# A minibinder against bacterial UDP-N-acetylglucosamine kinase

The most distinctive residue of this site on bacterial UDP-N-acetylglucosamine kinase is a threonine near the start of a helix, between a hydrophobic patch and a rim of arginines. The starting design, a 64-residue minibinder, meets it with both a loop and a helix.

Target sequence: MPECYIIAGSNGAGKTTFAREFLPRYAHCINFINPDLIAGGLSPFDPDLALARAGRLVLEEIKARVVRRADFGFETTLSGRTYLRQIRSIRALGYRVHMFYLWIPSPELALERIRDRVESGGHNVPEPDVRRRYGRTLRNLFTVYRSELDSLHFFDNSTTEPRLVFHDDRGNVTILEHLLYDRLLKASGGPP

Starting binder: QRFREFFDEDDPLVREVLRRIDPDNPAAFLLLFIYEFTGGFPDLIRRLLRRGFRFDDDFRFFFR

A model of the two together, with the target as the first chain:
């Protein structure tokens, strides 16, 4: 049965380090879609169009891997609901979909890491958007995505090593950090 | 085709796109996927809208 692996979390959450150093405990032989290789052949004279074309090509790469029944993975911020369509389509074609979510404890930490990224040449996101998306992303995970996955492993990545908070294998939930888990559920179902 | 359930309409940028592009048009889905792929950068999406962002038939697999 072909497998799809998703590493999710905000910018600066440690997704690439996690993929290299911690993910092998849970999966092997992961062929990740590399957006830098996709974008590297695009025109440097029109950065906006290059980013748009890179996003389009990620969708094409997912399609190609699914056609040949290859195991694959990708990273996402999970900042909206368009990935839900991809997950449902992939599962309907016989894939199992596994998510590894990297959580950080505050929008202030997200803003600090975004500032460091901007100083290194990355994209800025306005502070009101960061704060709104921080709460929205967590709510989306618990209310939209969790039930659509074959497995979810949720990590507190606030320190140097990721710490597993819970994992959910199609409703078979194992909780390691009960107080944090309860707070996360309450936060995801909080006021609109 | 019905894409609306895949749009986070609590996001003001999403509502802005859907005012300009029919939610059932595959162009709306692709533009909002690009928005999410880039980590949620509204100004990029607004610049693409002003330029008359276009789609082609090669994305039909994703929009059935």
């Amino acid at each position: 049965m072909p497998e799809c692996y998703i590493i999710a979390g905000s910018n600066g959450a440690g997704k690439t380090t996690f993929a290299r150093e911690f993910l092998p405990r849970y999966a092997h032989c992961i062929n990740f879609i590399n957006p830098d290789l996709i974008a590297g052949g695009l025109s440097p004279f029109d950065p906006d169009l290059a980013l748009a074309r890179a996003g389009r090509l990620v969708l094409e790469e997912i399609k190609a891997r699914v056609v040949r029944r290859a195991d694959f993975g990708f990273e996402t911020t999970l900042s909206g609901r368009t990935y839900l369509r991809q997950i449902r389509s992939i599962r309907a074609l016989g894939y199992r979909v596994h998510m590894f979510y990297l959580w950080i404890p505050s929008p202030e930490l997200a803003l600090e890491r975004i500032r460091d990224r901007v100083e290194s040449g990355g994209h800025n996101v306005p502070e009101p958007d960061v704060r709104r998306r921080y709460g929205r992303t967590l709510r989306n995970l618990f209310t939209v995505y969790r039930s659509e996955l074959d497995s979810l492993h949720f990590f507190d990545n606030s320190t140097t090593e990721p710490r597993l908070v819970f994992h959910d294998d199609r409703g078979n939930v194992t909780i390691l950090e009960h107080l944090l888990y309860d707070r996360l559920l309450k936060a995801s179902g909080g006021p609109p | 085709q019905r894409f609306r359930e895949f749009f986070d309409e609590d996001d003001p940028l999403v509502r802005e796109v859907l005012r300009r592009i029919d939610p059932d048009n595959p162009a709306a889905f692709l533009l909002l996927f690009i928005y999410e792929f880039t980590g949620g950068f509204p100004d990029l999406i607004r610049r693409l809208l002003r330029r008359g962002f276009r789609f082609d038939d090669d994305f039909r697999f994703f929009f059935r």

That threonine is the target's Thr82. The binder reaches it through Phe6, in the N-terminal loop, and Phe29, Phe33 and Glu36, in helix 2, while helix 3 lies along the target's Asp48 and Leu51.

Structures and outcomes here are computed, not measured, with each comparison reflecting how a prediction model rates the interface. Every candidate is made from the best design so far, the parent, and judged against it.

## The hydrophobic patch and its edges

The first candidate combines Phe33Leu and Phe63Ile, and its predicted affinity is far lower. In the parent, Phe33 lies against the target's Gly55, Val58, Leu59, Thr82 and Tyr83, while Phe63, near the end of helix 3, has no lasting contact with the target. The candidate cannot be placed reliably, so its contacts are unknown. Leucine may cover the patch less fully than a ring, but either change could be responsible. Neither is kept.

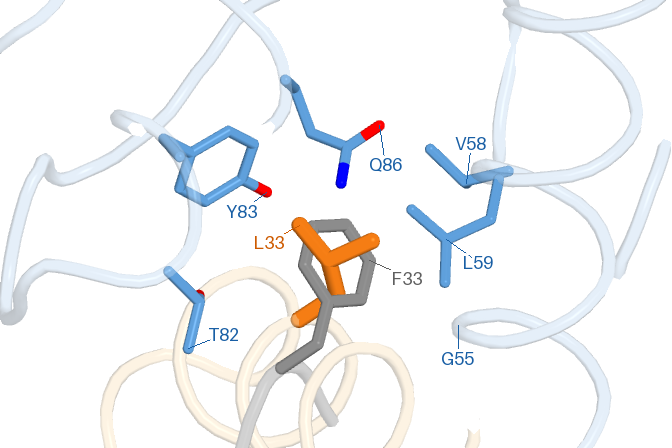
Phe33Leu, laid onto the parent's pose near the target's Gly55, Val58, Leu59, Thr82 and Tyr83, with the old side chain gray, the new one orange and target residues blue. These views use one predicted model apiece and draw its polar contacts as dashes; some don't hold up in repeat predictions, and the text doesn't count them.

With Phe6Tyr, predicted binding is improved. Both rings rest on the target's Leu84 and Arg85. The backbone hydrogen bond from position 6 to the target's Thr82 is absent in this model, and the binder's Phe55 gains contact with the target's Ala52. A hydroxyl may suit this polar edge, but it has no evident partner, so the contacts leave the gain unexplained. This candidate becomes the parent.

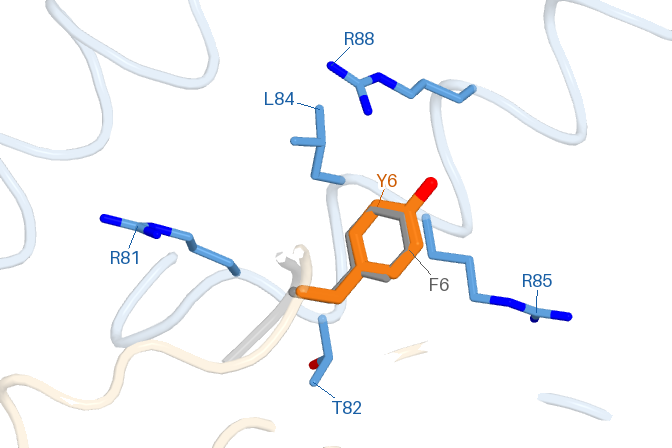
Phe6Tyr beside the target's Thr82, Leu84 and Arg85.

Phe63Leu, made alone, ranks far worse. Although Phe63 makes no consistent target contact, replacing it leaves no dependable model of the complex. The ring may support the binder's own fold, which would mean the first candidate's loss need not come from position 33. The parent keeps Phe63.

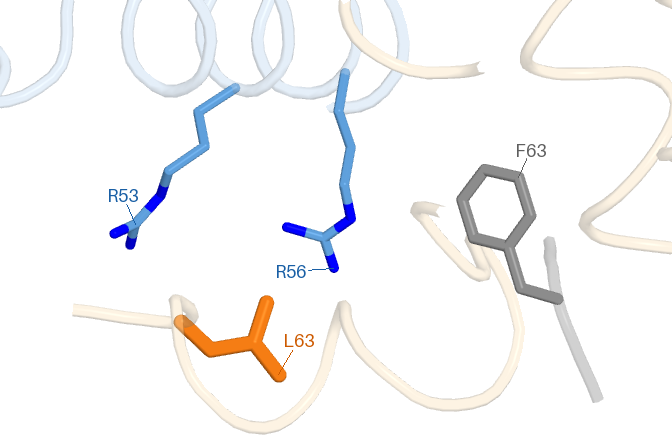
Phe63Leu, laid onto the parent's pose near the target's Arg53 and Arg56.

Pairing Phe29Tyr with Phe41Asp gives higher predicted affinity. Tyr29 preserves the ring's packing against the target's Thr82 and Arg85 and adds hydrogen bonds to the Thr82 backbone and to Gln86. In the loop after helix 2, the parent's Phe41 only grazes the target's Asn124 and Arg133, and Asp41 is similarly loose beside His123 and Asn124. Some contacts disappear, including that of the binder's Phe55 with the target's Ala52. The new hydrogen bonds are a plausible source of the gain, though neither change is tested alone. Both carry forward.

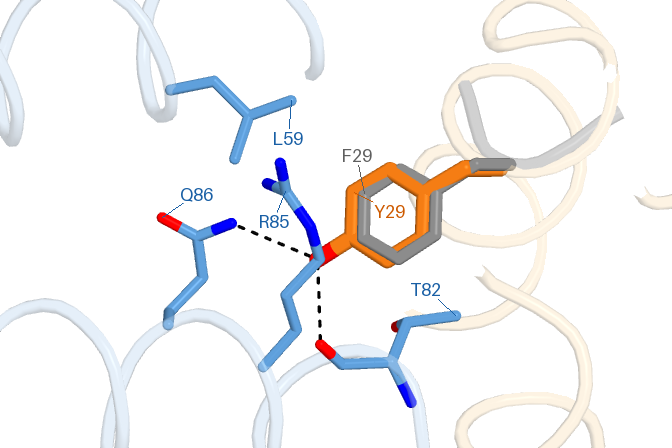
Phe29Tyr among the target's Leu59, Thr82, Arg85 and Gln86.

## The polar side, from Thr82 to Asp129

Pro42Ser, at the start of helix 3, ranks better. Proline simply rests against the target's Asp129, whereas serine hydrogen-bonds to it through both backbone and side chain. Proline has neither a backbone NH nor a hydroxyl to offer a carboxylate, which probably accounts for the difference. The binder's Glu5 and Asp8 also pick up contacts with the target's Arg81, and the gain comes despite the binder's Asp41 now sitting near the like-charged Asp129. Ser42 joins the parent.

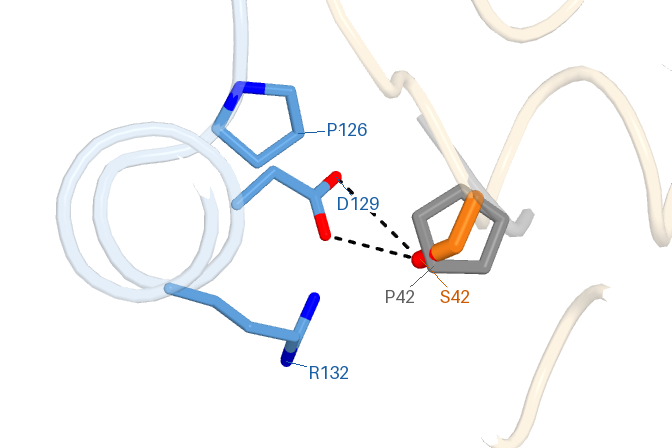
Pro42Ser beside the target's Pro126, Asp129 and Arg132.

The next candidate carries Glu36Asp and Arg64Asp, and predicted binding is improved. Glu36 accepts hydrogen bonds from the target's backbone at Gly80, Arg81 and Thr82, and also bonds to the Thr82 side chain. The shorter aspartate gives up the Gly80 bond, keeps the others, and adds packing on the target's Tyr83 and a salt bridge to Arg133. An acid suits the exposed NH groups at the start of a helix, and aspartate seems able to satisfy these and the arginine together. Position 64 stays clear of the target with either residue, although its charge reversal could still contribute. Both changes are adopted.

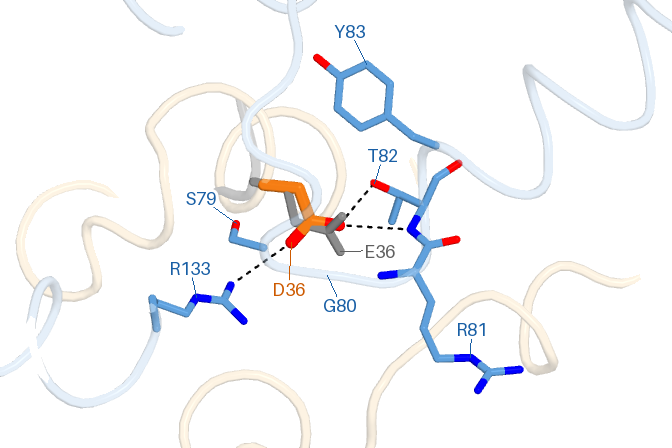
Glu36Asp among the target's Gly80, Arg81, Thr82, Tyr83 and Arg133.

For Phe33Tyr together with Asp36Glu, predicted affinity is far lower. Tyr33 forms a hydrogen bond to the backbone of the target's Gly55 but loses the contact with Val58. Glu36 still bonds to the target's Arg81 and Thr82, yet no longer engages Tyr83 or Arg133. A hydroxyl may fit poorly in the hydrophobic patch, and the missing salt bridge may add to the cost, but the effects cannot be separated. The parent is unchanged.

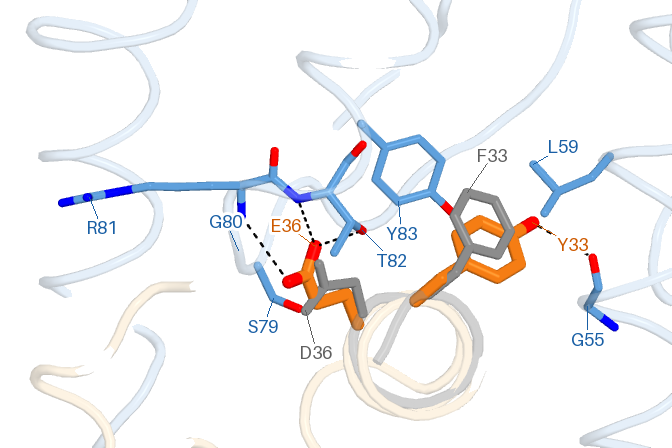
Phe33Tyr and Asp36Glu with the target's Gly55, Leu59, Arg81, Thr82 and Tyr83.

When Asp41Phe is combined with Phe62Trp, the candidate ranks far worse. In this parent, Asp41 hydrogen-bonds to the target's His123, and Phe62 in helix 3 has no stable target contact. Phenylalanine cannot make that bond, but earlier designs accommodate it at position 41, so the bulkier Trp62 is also suspect. The modelled placement is too uncertain to decide between them, and both are dropped.

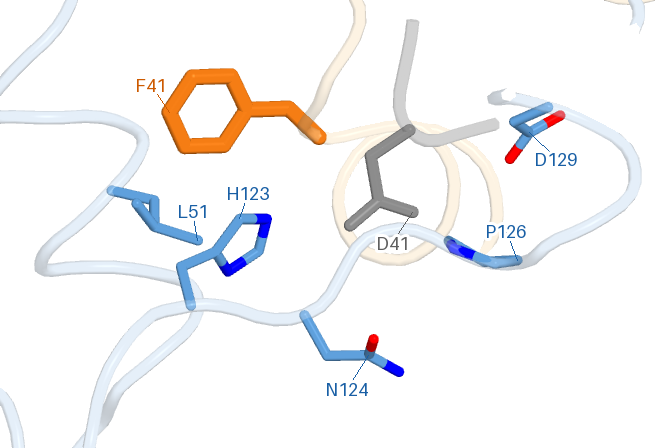
Asp41Phe, laid onto the parent's pose near the target's His123, Asn124, Pro126 and Asp129.

## The arginine rim

Glu5Ala with Tyr35Met leaves predicted binding greatly reduced. Glu5 forms a salt bridge with the target's Arg88, while Tyr35 in helix 2 hydrogen-bonds to Arg132 and lies against Arg133. Their replacements only brush the target, Ala5 at Arg81 and Met35 at Arg133. The binder's loop gains contacts with the target's Arg136, but the backbone bond between Tyr6 and the target's Thr82, present again in this parent, is lost. Each change removes a polar partner for an arginine, so either or both may matter. Neither carries forward.

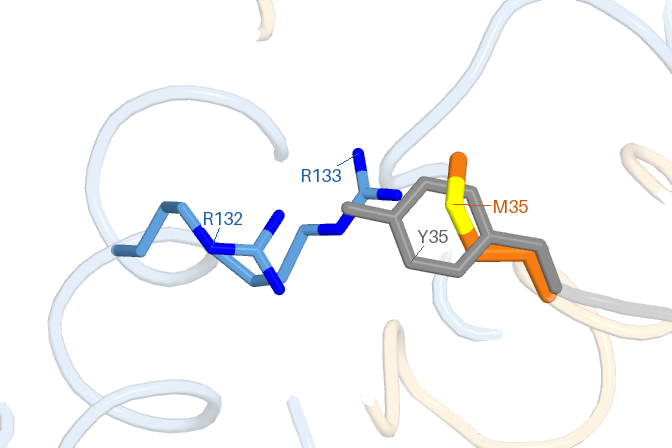
Tyr35Met beside the target's Arg132 and Arg133.

Predicted affinity is much lower with the single change Asp11Val. The parent's Asp11 pairs with the target's Arg133, whereas valine finds no lasting partner. Further along the loop, the binder loses the Phe3 contact with the target's Arg85, the Glu5 salt bridge to Arg88 and the Tyr6 backbone bond to Thr82. This suggests that the aspartate helps position the whole loop as well as supplying a complementary charge. Asp11 stays.

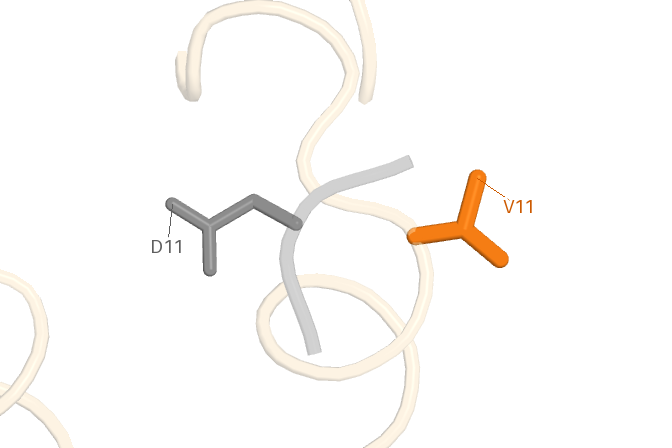
Asp11Val, with the parent binder laid onto the candidate's pose and no target residue near enough to be drawn.

## The face under binder helices 2 and 3

With Leu44Phe, predicted binding is essentially unchanged. Leu44, in helix 3, sits against the target's Asp48 and Leu51, and the ring keeps these contacts while extending to Ala52. Elsewhere, the binder's Tyr29 loses touch with the target's Leu59, and Phe33 with Gly55. The position appears to accept either hydrophobic side chain without rewarding extra bulk. The parent retains leucine.

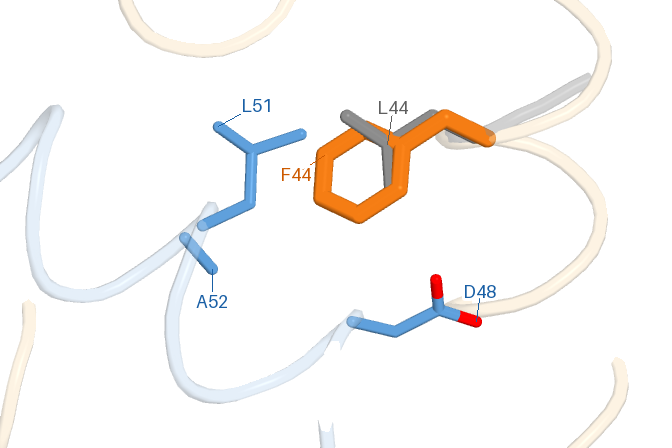
Leu44Phe against the target's Asp48, Leu51 and Ala52.

Tyr29Asp ranks far worse. Tyr29 spans the target's Leu59, Thr82 and Arg85 and hydrogen-bonds to the Thr82 backbone and Gln86. Aspartate holds none of these contacts, even with an arginine nearby. The binder shifts on the target, and its Phe3, Glu5 and Phe33 lose their contacts with the target's Arg85, Arg88 and Thr82, respectively. Since phenylalanine also packs here, the position seems to need a ring's reach and surface more than a charge. Tyrosine is kept.

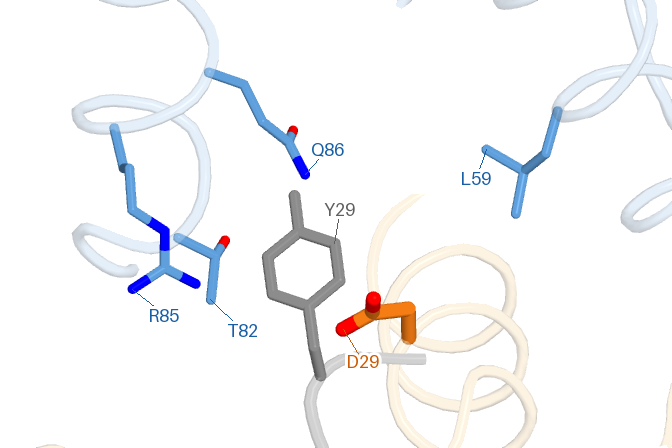
Tyr29Asp among the target's Leu59, Thr82, Arg85 and Gln86.

The candidate with Gly40Lys and Phe55Tyr has far lower predicted affinity. Gly40, in the loop between helices 2 and 3, only skims the target. Lysine makes a salt bridge with the target's Asp36, contacts Leu51 and forms a backbone hydrogen bond to Arg133. Position 55 has no persistent target contact with either ring. Meanwhile, the binder's Asp11 trades the target's Arg133 for Arg136, and Tyr6 loses its backbone bond to the target's Thr82. The lysine's new contacts do not explain the loss; the turn may need glycine, or Tyr55 may disturb the fold. Both changes are discarded.

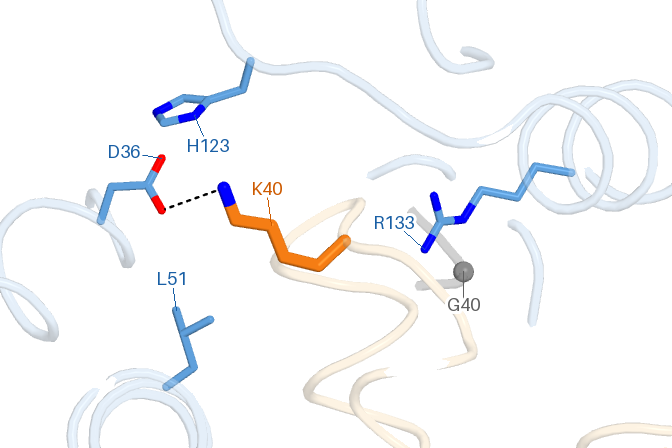
Gly40Lys near the target's Asp36, Leu51, His123 and Arg133, with the parent binder laid onto the candidate's pose.

Leu30Lys and Leu32Gln, both in helix 2, together rank far worse. In the parent, Leu30 lies along the target's Arg56, and Leu32 makes only glancing contact with Thr82. No trustworthy arrangement emerges for the candidate. Lysine would bring a positive charge near the arginine, and removing both leucines could weaken the binder's own packing, but these are inferences. The leucines stay.

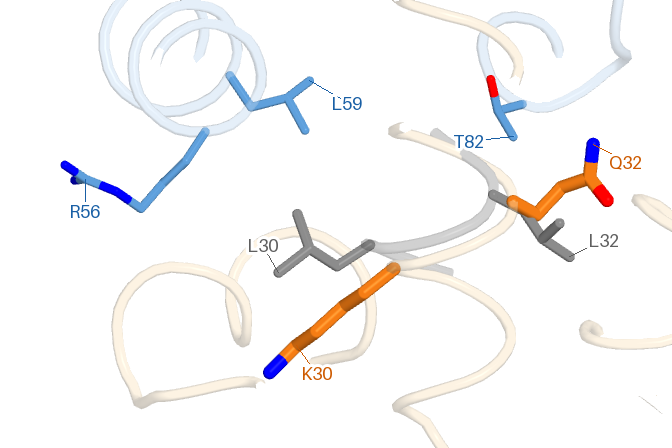
Leu30Lys and Leu32Gln near the target's Arg56, Leu59 and Thr82.

With Tyr6Asp and Phe33Ser, predicted binding is greatly reduced. Asp6 forms a salt bridge with the target's Arg85 but gives up the Leu84 contact and the backbone bond to Thr82. Ser33 reaches only the target's Leu59, leaving the rest of the patch uncovered. The binder's Asp36 gains hydrogen bonds to the target's Thr76 and Thr77, while Tyr29 loses Arg85 and Gln86. The new polar contacts apparently cannot replace the aromatic packing, though each ring's share is unknown. The parent stands.

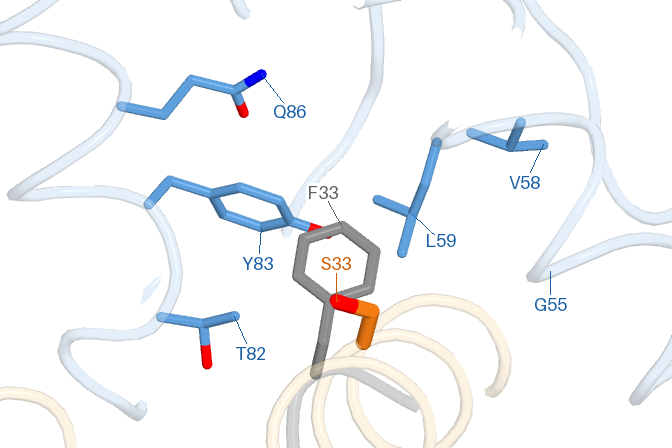
Phe33Ser over the target's Gly55, Val58, Leu59, Thr82 and Tyr83.

## The interface as a whole

The best design carries Phe6Tyr, Phe29Tyr, Glu36Asp, Phe41Asp, Pro42Ser and Arg64Asp. It ranks far better than the start, and its interface is modelled with confidence.

Final binder: QRFREYFDEDDPLVREVLRRIDPDNPAAYLLLFIYDFTGGDSDLIRRLLRRGFRFDDDFRFFFD

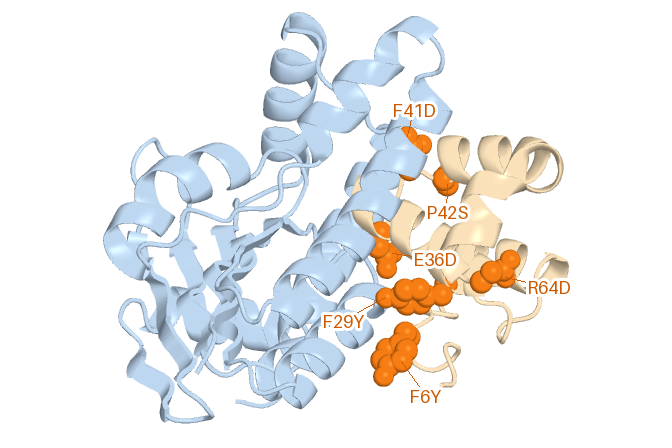
The final complex, with the target pale blue, the binder pale orange and side chains that differ from the start as orange spheres.

The predictions favor aromatic packing around the target's Thr82. Binder Phe33 and Phe37 cover the patch at Gly55 and Val58, although every change at 33 comes with another change and Phe37 is untested. Tyrosine is preferred at binder positions 6 and 29, with the ring at 29 packing while its hydroxyl appears to find polar partners. At position 44, leucine and phenylalanine do about equally well.

On the polar side, the favored pattern is a short acid at binder position 36, reaching the target's Arg81–Thr82 backbone and Arg133, and a hydrogen-bond donor such as serine at 42, facing the target's Asp129. Asp11 is worth keeping for the arginine rim, as are Glu5 and Tyr35, on evidence from a paired change.

The predictions argue against trading interface rings for small polar residues or stripping the target's arginines of their partners. They also call for caution with the binder's Gly40, Leu30 and Leu32, each altered only in a pair, and with Phe63, which matters to the prediction despite having no steady contact with the target.